The target was bacterial DNA recombination-mediator protein A, or possibly one domain of it: MSIVGVTGHSNLTDRSIEIVRHEMIDRLRSRSDGLVGMSCLARGADQAFADAVLQLGGVLEVVVPASDYFTAISDPVSRERCDKYLRVAARTVTMPHETSGPVAYLSASKYLIDRCDVLIAVWDGSPPTGGGGTAAAVAYARELGRIIDVVWPEGAVRSG

The starting binder was a nanobody of 122 residues: QVQLVESGGGLVQAGASLRLSCAASGSISNSPYSRFGWYRQAPGKQRELVAAIIAGIGRTNYADSVKGRFTISRDRAKNMVYLQMNSLKPEDTAVYYCNFIQLTPDGLYDSWGQGTQVTVSS

Modelled complex:
């Protein structure tokens, strides 16, 4: 059994999401037997990872940063997409925070990093811009001595 | 779009075998982005993935609790997905659901059967 966690940029272009998803499938293929993927289901890296885990026949586990995380989504298409992942998830765990924000996001990241064997980081190497970002998650994983697999394939671009 | 109908559930004694069947119909993709699965849900517990098979290449994955006892398989000609369950334990008691997932550029598509009850008595 391999437990793989994900962190990464949410501001990827649609093309970059496709490229990243394909790269993650390739990197996870060797771990596909008994694969457990942990994700917070943010747009971008988190959902691309969920797709990769499901494609490989793995178990998706969802970590929800705060009670309002999914109910705060106003866009119906985005809300529907999250609902589909939640329906096929094997487990969902909600962090003890009422409202979404950097503290809640970091708490969720630490929770999944504490439990994973490997962290996939969809990350361009940019320094931290506050609490709860990709750089902060990577720093925490390094402190714990987790295997970190940085994914930034050729052609990946942030949208802002 | 894809319709799934499960059969083969029932009451058996511990140690017995049972084979679940899932008849699939509709627009079934055999791309590497398509997957059949069996999930189960016991009363008061979260639903869990038991086994999955990639539609195109046939690679399988299993929950640790069923490895070595359960086998998922597919007959493409008949559009059937099977779950062979051997050495059944009372802990395997649950409603079993057949599932199909397709990942498209527009997102995740999921389809579910109605479920079939499996009860394993001690």
């Amino acid at each position: 059994m391999s437990i793989v966690g994900v962190t990464g940029h949410s501001n990827l272009t649609d093309r970059s999401i496709e490229i990243v998803r394909h790269e993650m499938i390739d990197r996870l293929r060797s771990r596909s037997d008994g694969l457990v993927g942990m994700s917070c289901l943010a747009r971008g890296a988190d959902q691309a990872f969920a797709d990769a885990v499901l494609q490989l026949g793995g178990v998706l586990e969802v970590v929800v940063p705060a009670s309002d995380y999914f109910t705060a989504i106003s866009d119906p298409v985005s809300r529907e997409r999250c609902d589909k992942y939640l329906r096929v998830a094997a487990r969902t765990v909600t962090m003890p925070h009422e409202t979404s924000g950097p503290v809640a996001y970091l708490s969720a990241s630490k929770y999944l990093i504490d439990r994973c064997d490997v962290l996939i980081a969809v990350w361009d190497g940019s320094p931290p811009t506050g609490g709860g970002g990709t750089a902060a998650a990577v720093a925490y994983a390094r402190e714990l001595g987790r295997i970190i697999d940085v994914v930034w394939p050729e052609g990946a671009v942030r949208s802002g | 779009q894809v319709q799934l109908v499960e059969s083969g559930g029932g009451l058996v004694q511990a140690g017995a075998s049972l084979r679940l069947s899932c008849a699939a119909s509709g627009s079934i993709s055999n791309s590497p982005y398509s997957r059949f699965g069996w999930y189960r849900q016991a009363p008061g517990k979260q639903r869990e993935l038991v086994a999955a098979i990639i539609a195109g290449i046939g690679r399988t994955n299993y929950a640790d609790s069923v490895k070595g006892r359960f086998t998922i398989s597919r007959d493409r000609a008949k559009n059937m997905v099977y779950l062979q369950m051997n050495s059944l334990k009372p802990e395997d008691t649950a409603v079993y659901y057949c599932n199909f997932i397709q990942l498209t550029p527009d997102g995740l598509y999921d389809s579910w059967g109605q479920g079939t009850q499996v009860t394993v008595s001690s």

The site centred on two helical stretches of the target, one bearing D51, L54, Q55 and L56, the other K84, Y85, R87 and V88. Around them lay S32, G57, G58, V59 and A90. I number both chains sequentially, without an antibody scheme. Every structure and outcome here was computed, and none was measured. The starting design served as the first lead.

We began with R35M, in CDR1. The arginine rested against target L54 and hydrogen-bonded to the backbone of target G58. Against the target, the R35M form was predicted to perform far worse than the current lead. No reliable binding arrangement emerged. Methionine is long and flexible like arginine, but it has no charge and cannot donate that hydrogen bond, which may explain the loss.

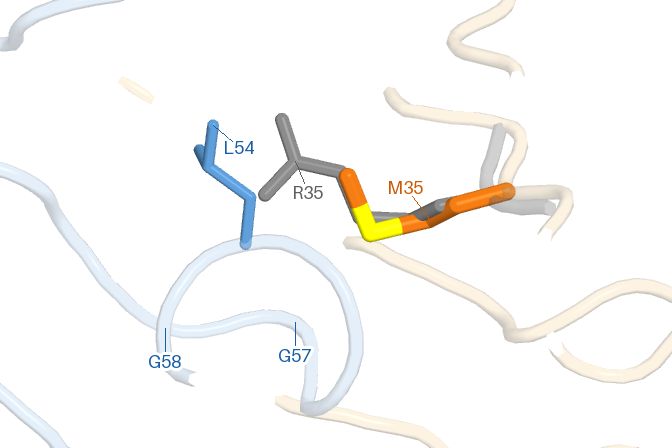
R35M is shown near target L54, G57 and G58, with the old side chain gray, the new one orange and target residues blue. Throughout, dashed lines are the polar contacts of just the one model drawn; the description keeps to bonds found in a majority of the models.

R35S replaced the same arginine with a small polar residue. The modelled interface was plausibly less stable, and again the binder found no convincing position. Serine can donate a hydrogen bond, but is probably too short to stand in for arginine.

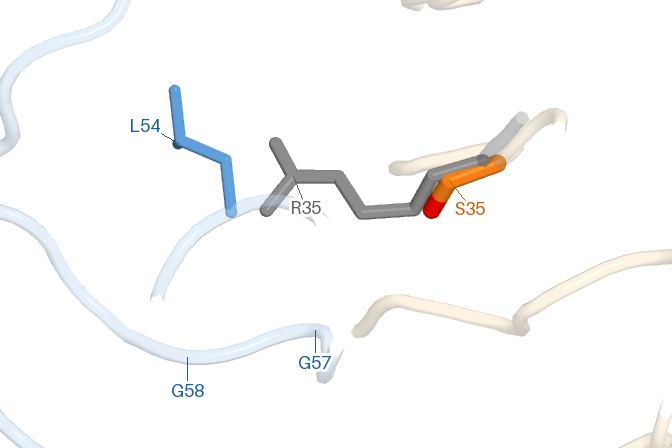
R35S is laid onto the earlier design's pose, beside target L54, G57 and G58.

The next candidate was P32T+R35M+D110L. Besides the arginine, it replaced a CDR1 proline that grazed target Q55 and a CDR3 aspartate that formed a salt bridge with target R87. With the current lead as the baseline, it sharply lowered predicted affinity, and the complex could not be modelled with confidence. R35M alone had done as much, so we learned little about the other two substitutions.

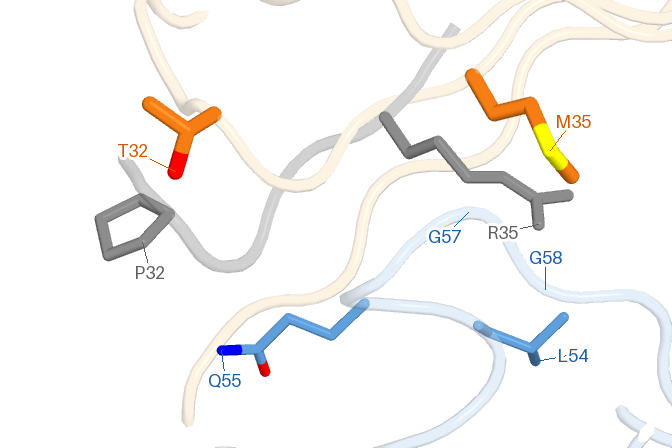
R35M and P32T are shown with target L54, Q55, G57 and G58.

A55P changed a CDR2 alanine that had no lasting contact with the target. This form was predicted to perform better than the current lead, and took its place. The proline made no lasting contact either. It may have steadied the loop by restricting the backbone, though the contacts did not explain the gain.

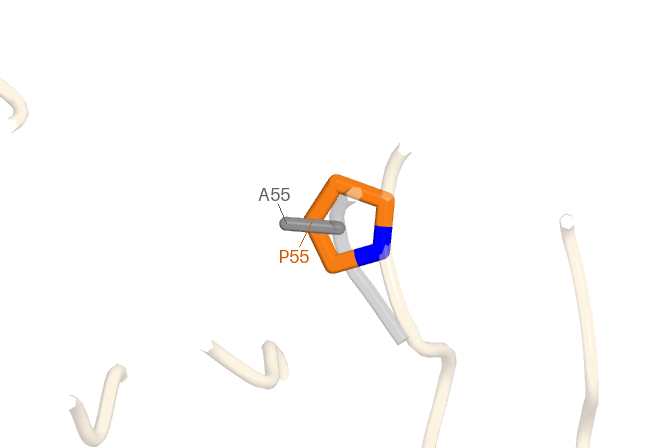
A55P is shown with the old binder laid onto the variant's pose and no target residue near enough to draw.

I101L altered a CDR3 isoleucine that lay against target L54 and V88, one from each helix. The interface afterwards was plausibly less stable in the model. Leucine kept V88 but lost L54. The two side chains are isomers, so the likely issue was shape, with the relocated branch no longer spanning both partners.

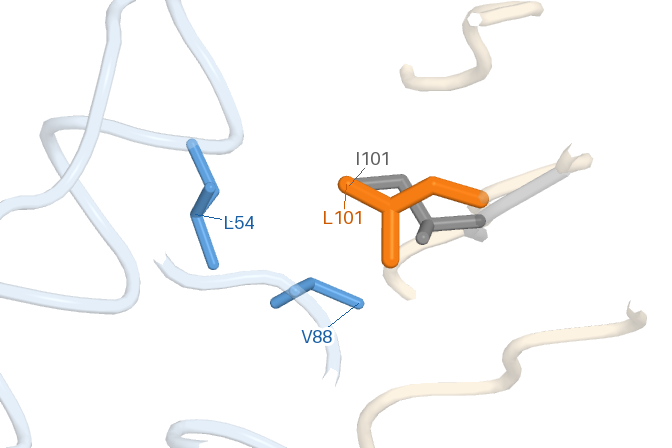
I101L is shown with target L54 and V88.

F36Y added a hydroxyl to a CDR1 phenylalanine with no steady hold on the target. Relative to the current lead, it lowered expected affinity. The tyrosine also stayed off the target, but binder Y33 lost its hydrogen bond to target Q55, and binder N61 lost touch with target V59. The effect was presumably indirect.

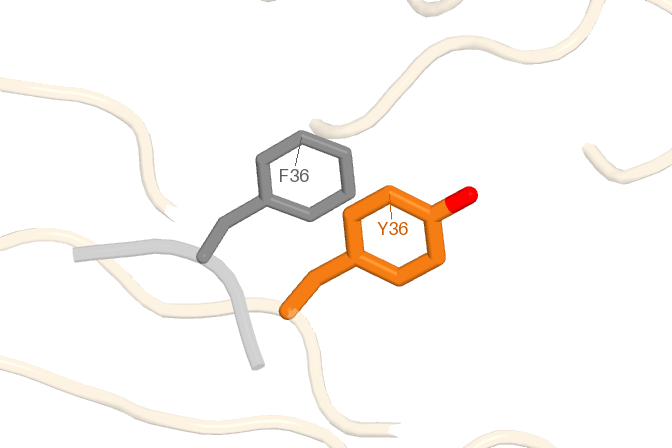
F36Y is shown with no target residue close enough to draw.

N30S changed another CDR1 residue without a persistent target contact. This form was predicted to perform worse than the current lead. Serine made no contact of its own, yet the binder shifted. Its Y33 moved from target Q55 to L54, its P32 settled against Q55, and its Y39 traded a hydrogen bond to the backbone of target V88 for contact with R87. Perhaps the asparagine had helped to shape the loop.

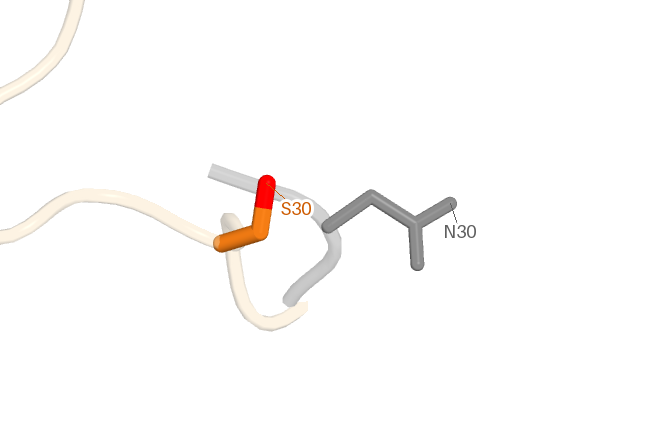
N30S is shown with no target residue within drawing range.

L103G removed a CDR3 side chain that nestled against target D51, L54 and Q55. The computed interface was plausibly far less stable, and no dependable pose remained. Glycine probably left a gap over that helix while also loosening the loop.

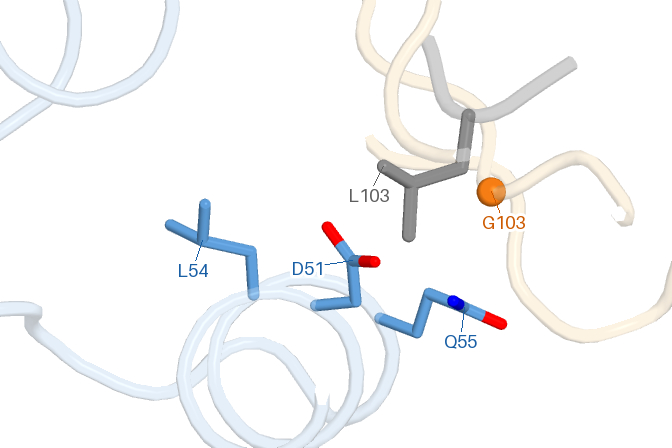
L103G is shown with target D51, L54 and Q55.

Then came Y33Q+R59N+L108W, one substitution in each CDR. Y33 had touched and hydrogen-bonded to target Q55, and R59 had hydrogen-bonded to target S32. L108 had lain against target L54, K84 and Y85, with a backbone hydrogen bond to K84. Together the substitutions lowered predicted affinity from the current lead's level.

The binder moved. Its glutamine touched target L54 and G57 and bonded to the backbones of G57 and G58, while its asparagine held nothing steadily. The tryptophan covered target K84, Y85 and V88. Binder Y39 let go of V88, and binder L49 left target A90. Those framework losses may have outweighed the new contacts, but no single substitution could be blamed.

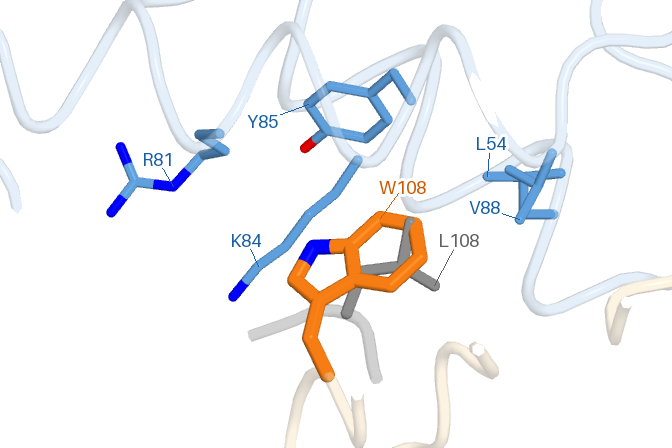
L108W is shown with target L54, R81, K84, Y85 and V88.

L108R changed only that leucine, with its contacts to target L54, K84 and Y85. This form was expected to perform far worse than the current lead, and it gave no trustworthy complex. Arginine likely suited the spot poorly because it brought positive charge to a hydrophobic patch bordered by target K84 and R87.

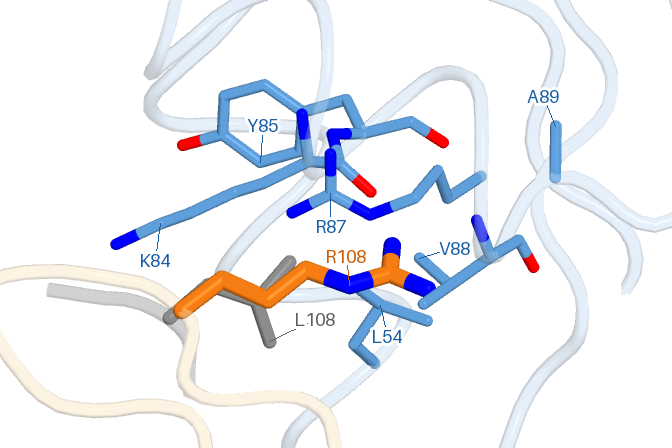
L108R is laid onto the earlier design's pose, among target L54, K84, Y85, R87, V88 and A89.

L108M offered the same patch an uncharged, unbranched side chain. The modelled interface was plausibly less stable. Methionine kept the backbone bond and the contacts with target K84 and Y85, but exchanged L54 for V88. Elsewhere, binder Y33 lost its bond to target Q55, and binder N61 parted from target V59. Leucine's shape seemed to matter as well as its hydrophobicity.

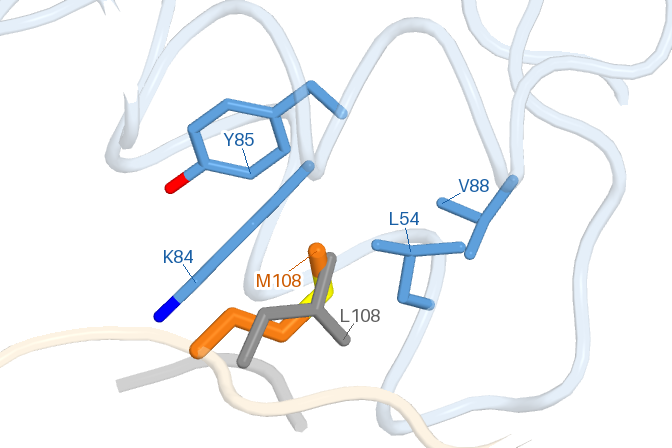
L108M is shown with target L54, K84, Y85 and V88.

P32D+Y33F+F36Y fell entirely within CDR1. Of the old residues, only Y33 steadily engaged the target, touching and hydrogen-bonding to Q55. With the current lead as the baseline, the combination raised predicted affinity, and all three substitutions were carried forward.

The phenylalanine gave up the hydrogen bond and lay across target L54 and Q55, the aspartate brushed Q55, and the tyrosine stayed clear. Extra hydrophobic contact may have helped, but the credit belonged to the set. F36Y had been unfavorable alone, so its companions either outweighed it or changed its effect.

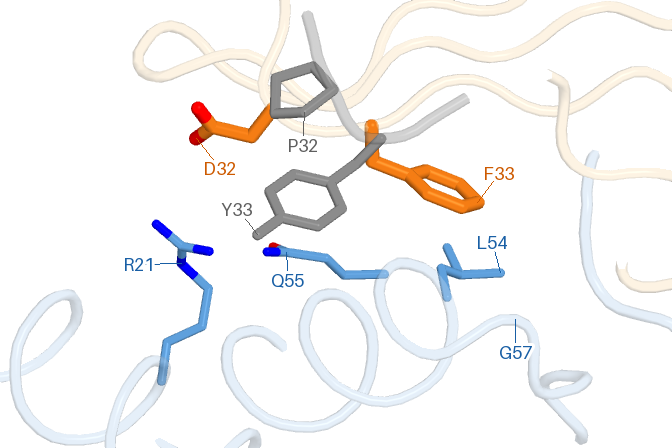
Y33F and P32D are shown with target R21, L54, Q55 and G57.

S34Y put a large ring in place of a CDR1 serine that had no regular target contact. This form was predicted to outperform the current lead, and succeeded it. The tyrosine did not engage the target, but binder R59 gained contact with target G57. A subtle adjustment of the neighboring loops was one possible explanation.

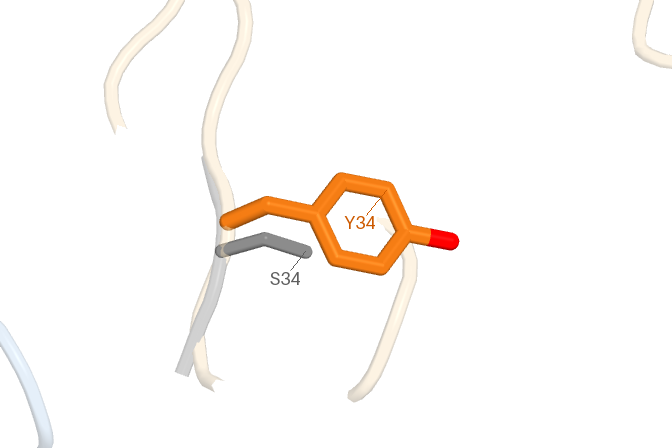
S34Y is shown with no target residue nearby to draw.

R35G returned to the CDR1 arginine, which by now only skimmed target L54 and V88. The computed interface was plausibly much less stable. Glycine held nothing, and the binder slid. Its F33 left target Q55 for V88, its Y39 left V88 for R87, and its R59 bonded to the V88 backbone. Since the arginine's direct contacts had been so light, it may have mattered for organizing the binding face too.

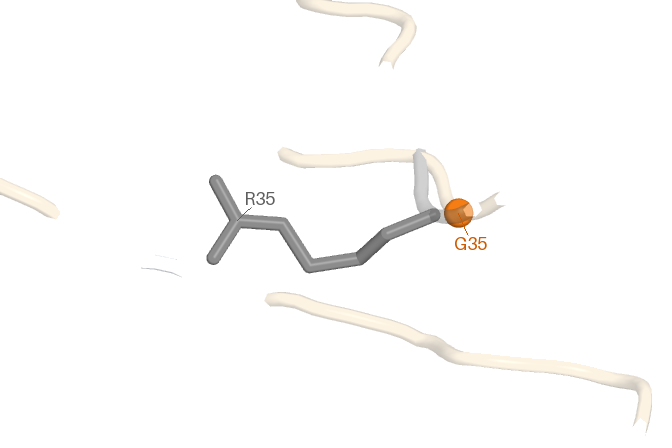
R35G is shown with the old binder laid onto the variant's pose and no target residue in range.

R59H replaced the CDR2 arginine that touched target S32 and G57 and hydrogen-bonded to the backbone of target L56. Relative to the current lead, it greatly lowered expected affinity. Histidine kept only S32. Binder N61 gained target G57 and binder W112 gained V88, but contacts with target L54, V59 and A90 were lost elsewhere. The shorter side chain probably could not reach the L56 backbone.

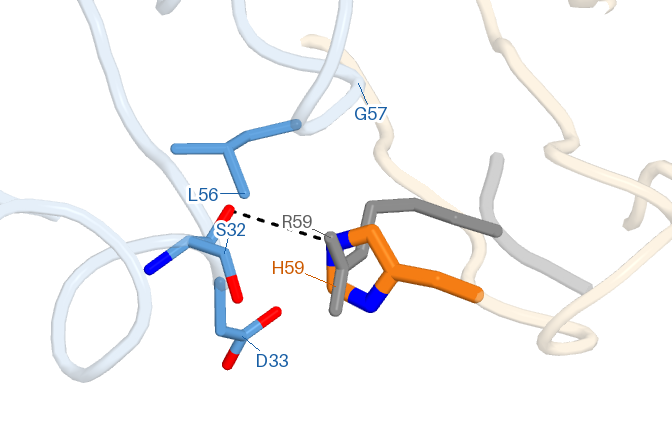
R59H is shown with target S32, D33, L56 and G57.

I101M revisited the isoleucine lying against target L54 and V88. This form was predicted to perform better than the current lead, and was kept. Unlike leucine, methionine retained both partners, perhaps because its flexible chain could fit between them. Binder R59 and N61 gained hydrogen bonds to the backbones of target S32 and G57, respectively. Binder L108 picked up target V88, while binder L103 released D51.

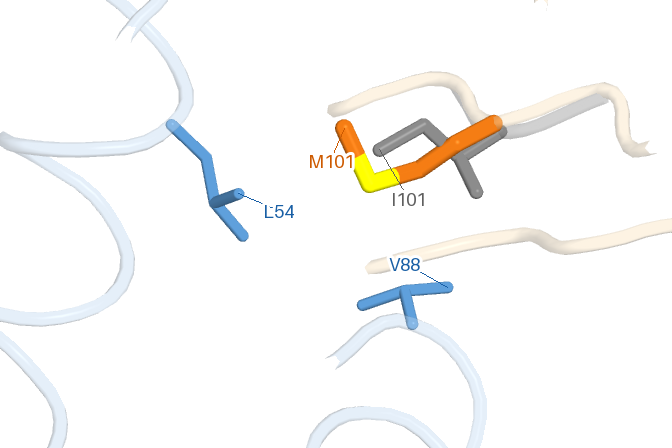
I101M is shown with target L54 and V88.

The best design overall was therefore P32D+Y33F+S34Y+F36Y+A55P+I101M, predicted to bind far better than the start and modelled with a confident interface: QVQLVESGGGLVQAGASLRLSCAASGSISNSDFYRYGWYRQAPGKQRELVAAIIPGIGRTNYADSVKGRFTISRDRAKNMVYLQMNSLKPEDTAVYYCNFMQLTPDGLYDSWGQGTQVTVSS

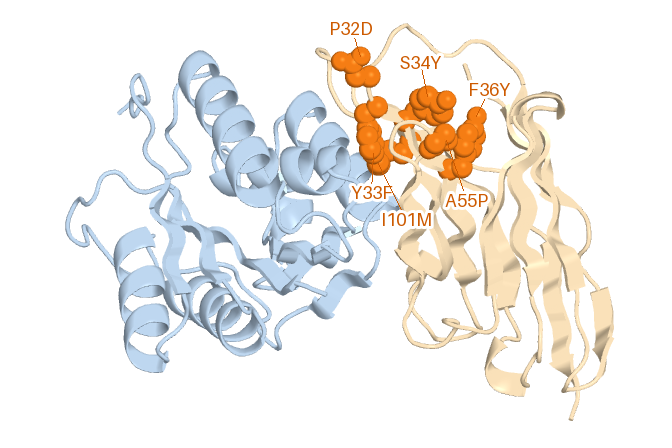
The final complex is shown with the target pale blue, the binder pale orange and the side chains that differ from the start as orange spheres.

So what did this target want? The predictions favored hydrophobic cover for its L54 and V88, with binder methionine at 101 spanning both and leucines at 103 and 108 on either side. Phenylalanine at 33 joined that cover, though it was tested only in combination.

Around this centre, they favored a long hydrogen-bond donor, binder R59, reaching target S32 and L56. The best model also had binder N61 bonded to target G57, framework Y39 and L49 holding V88 and A90, and binder D110 paired with R87, although none of these was substituted alone.

The predictions argued against replacing binder R35, shortening R59, stripping the side chain from 103, placing leucine at 101 or putting positive charge at 108. Away from the contact surface, they favored binder P55 and Y34 and the original N30, so positions that did not touch the target still deserved attention.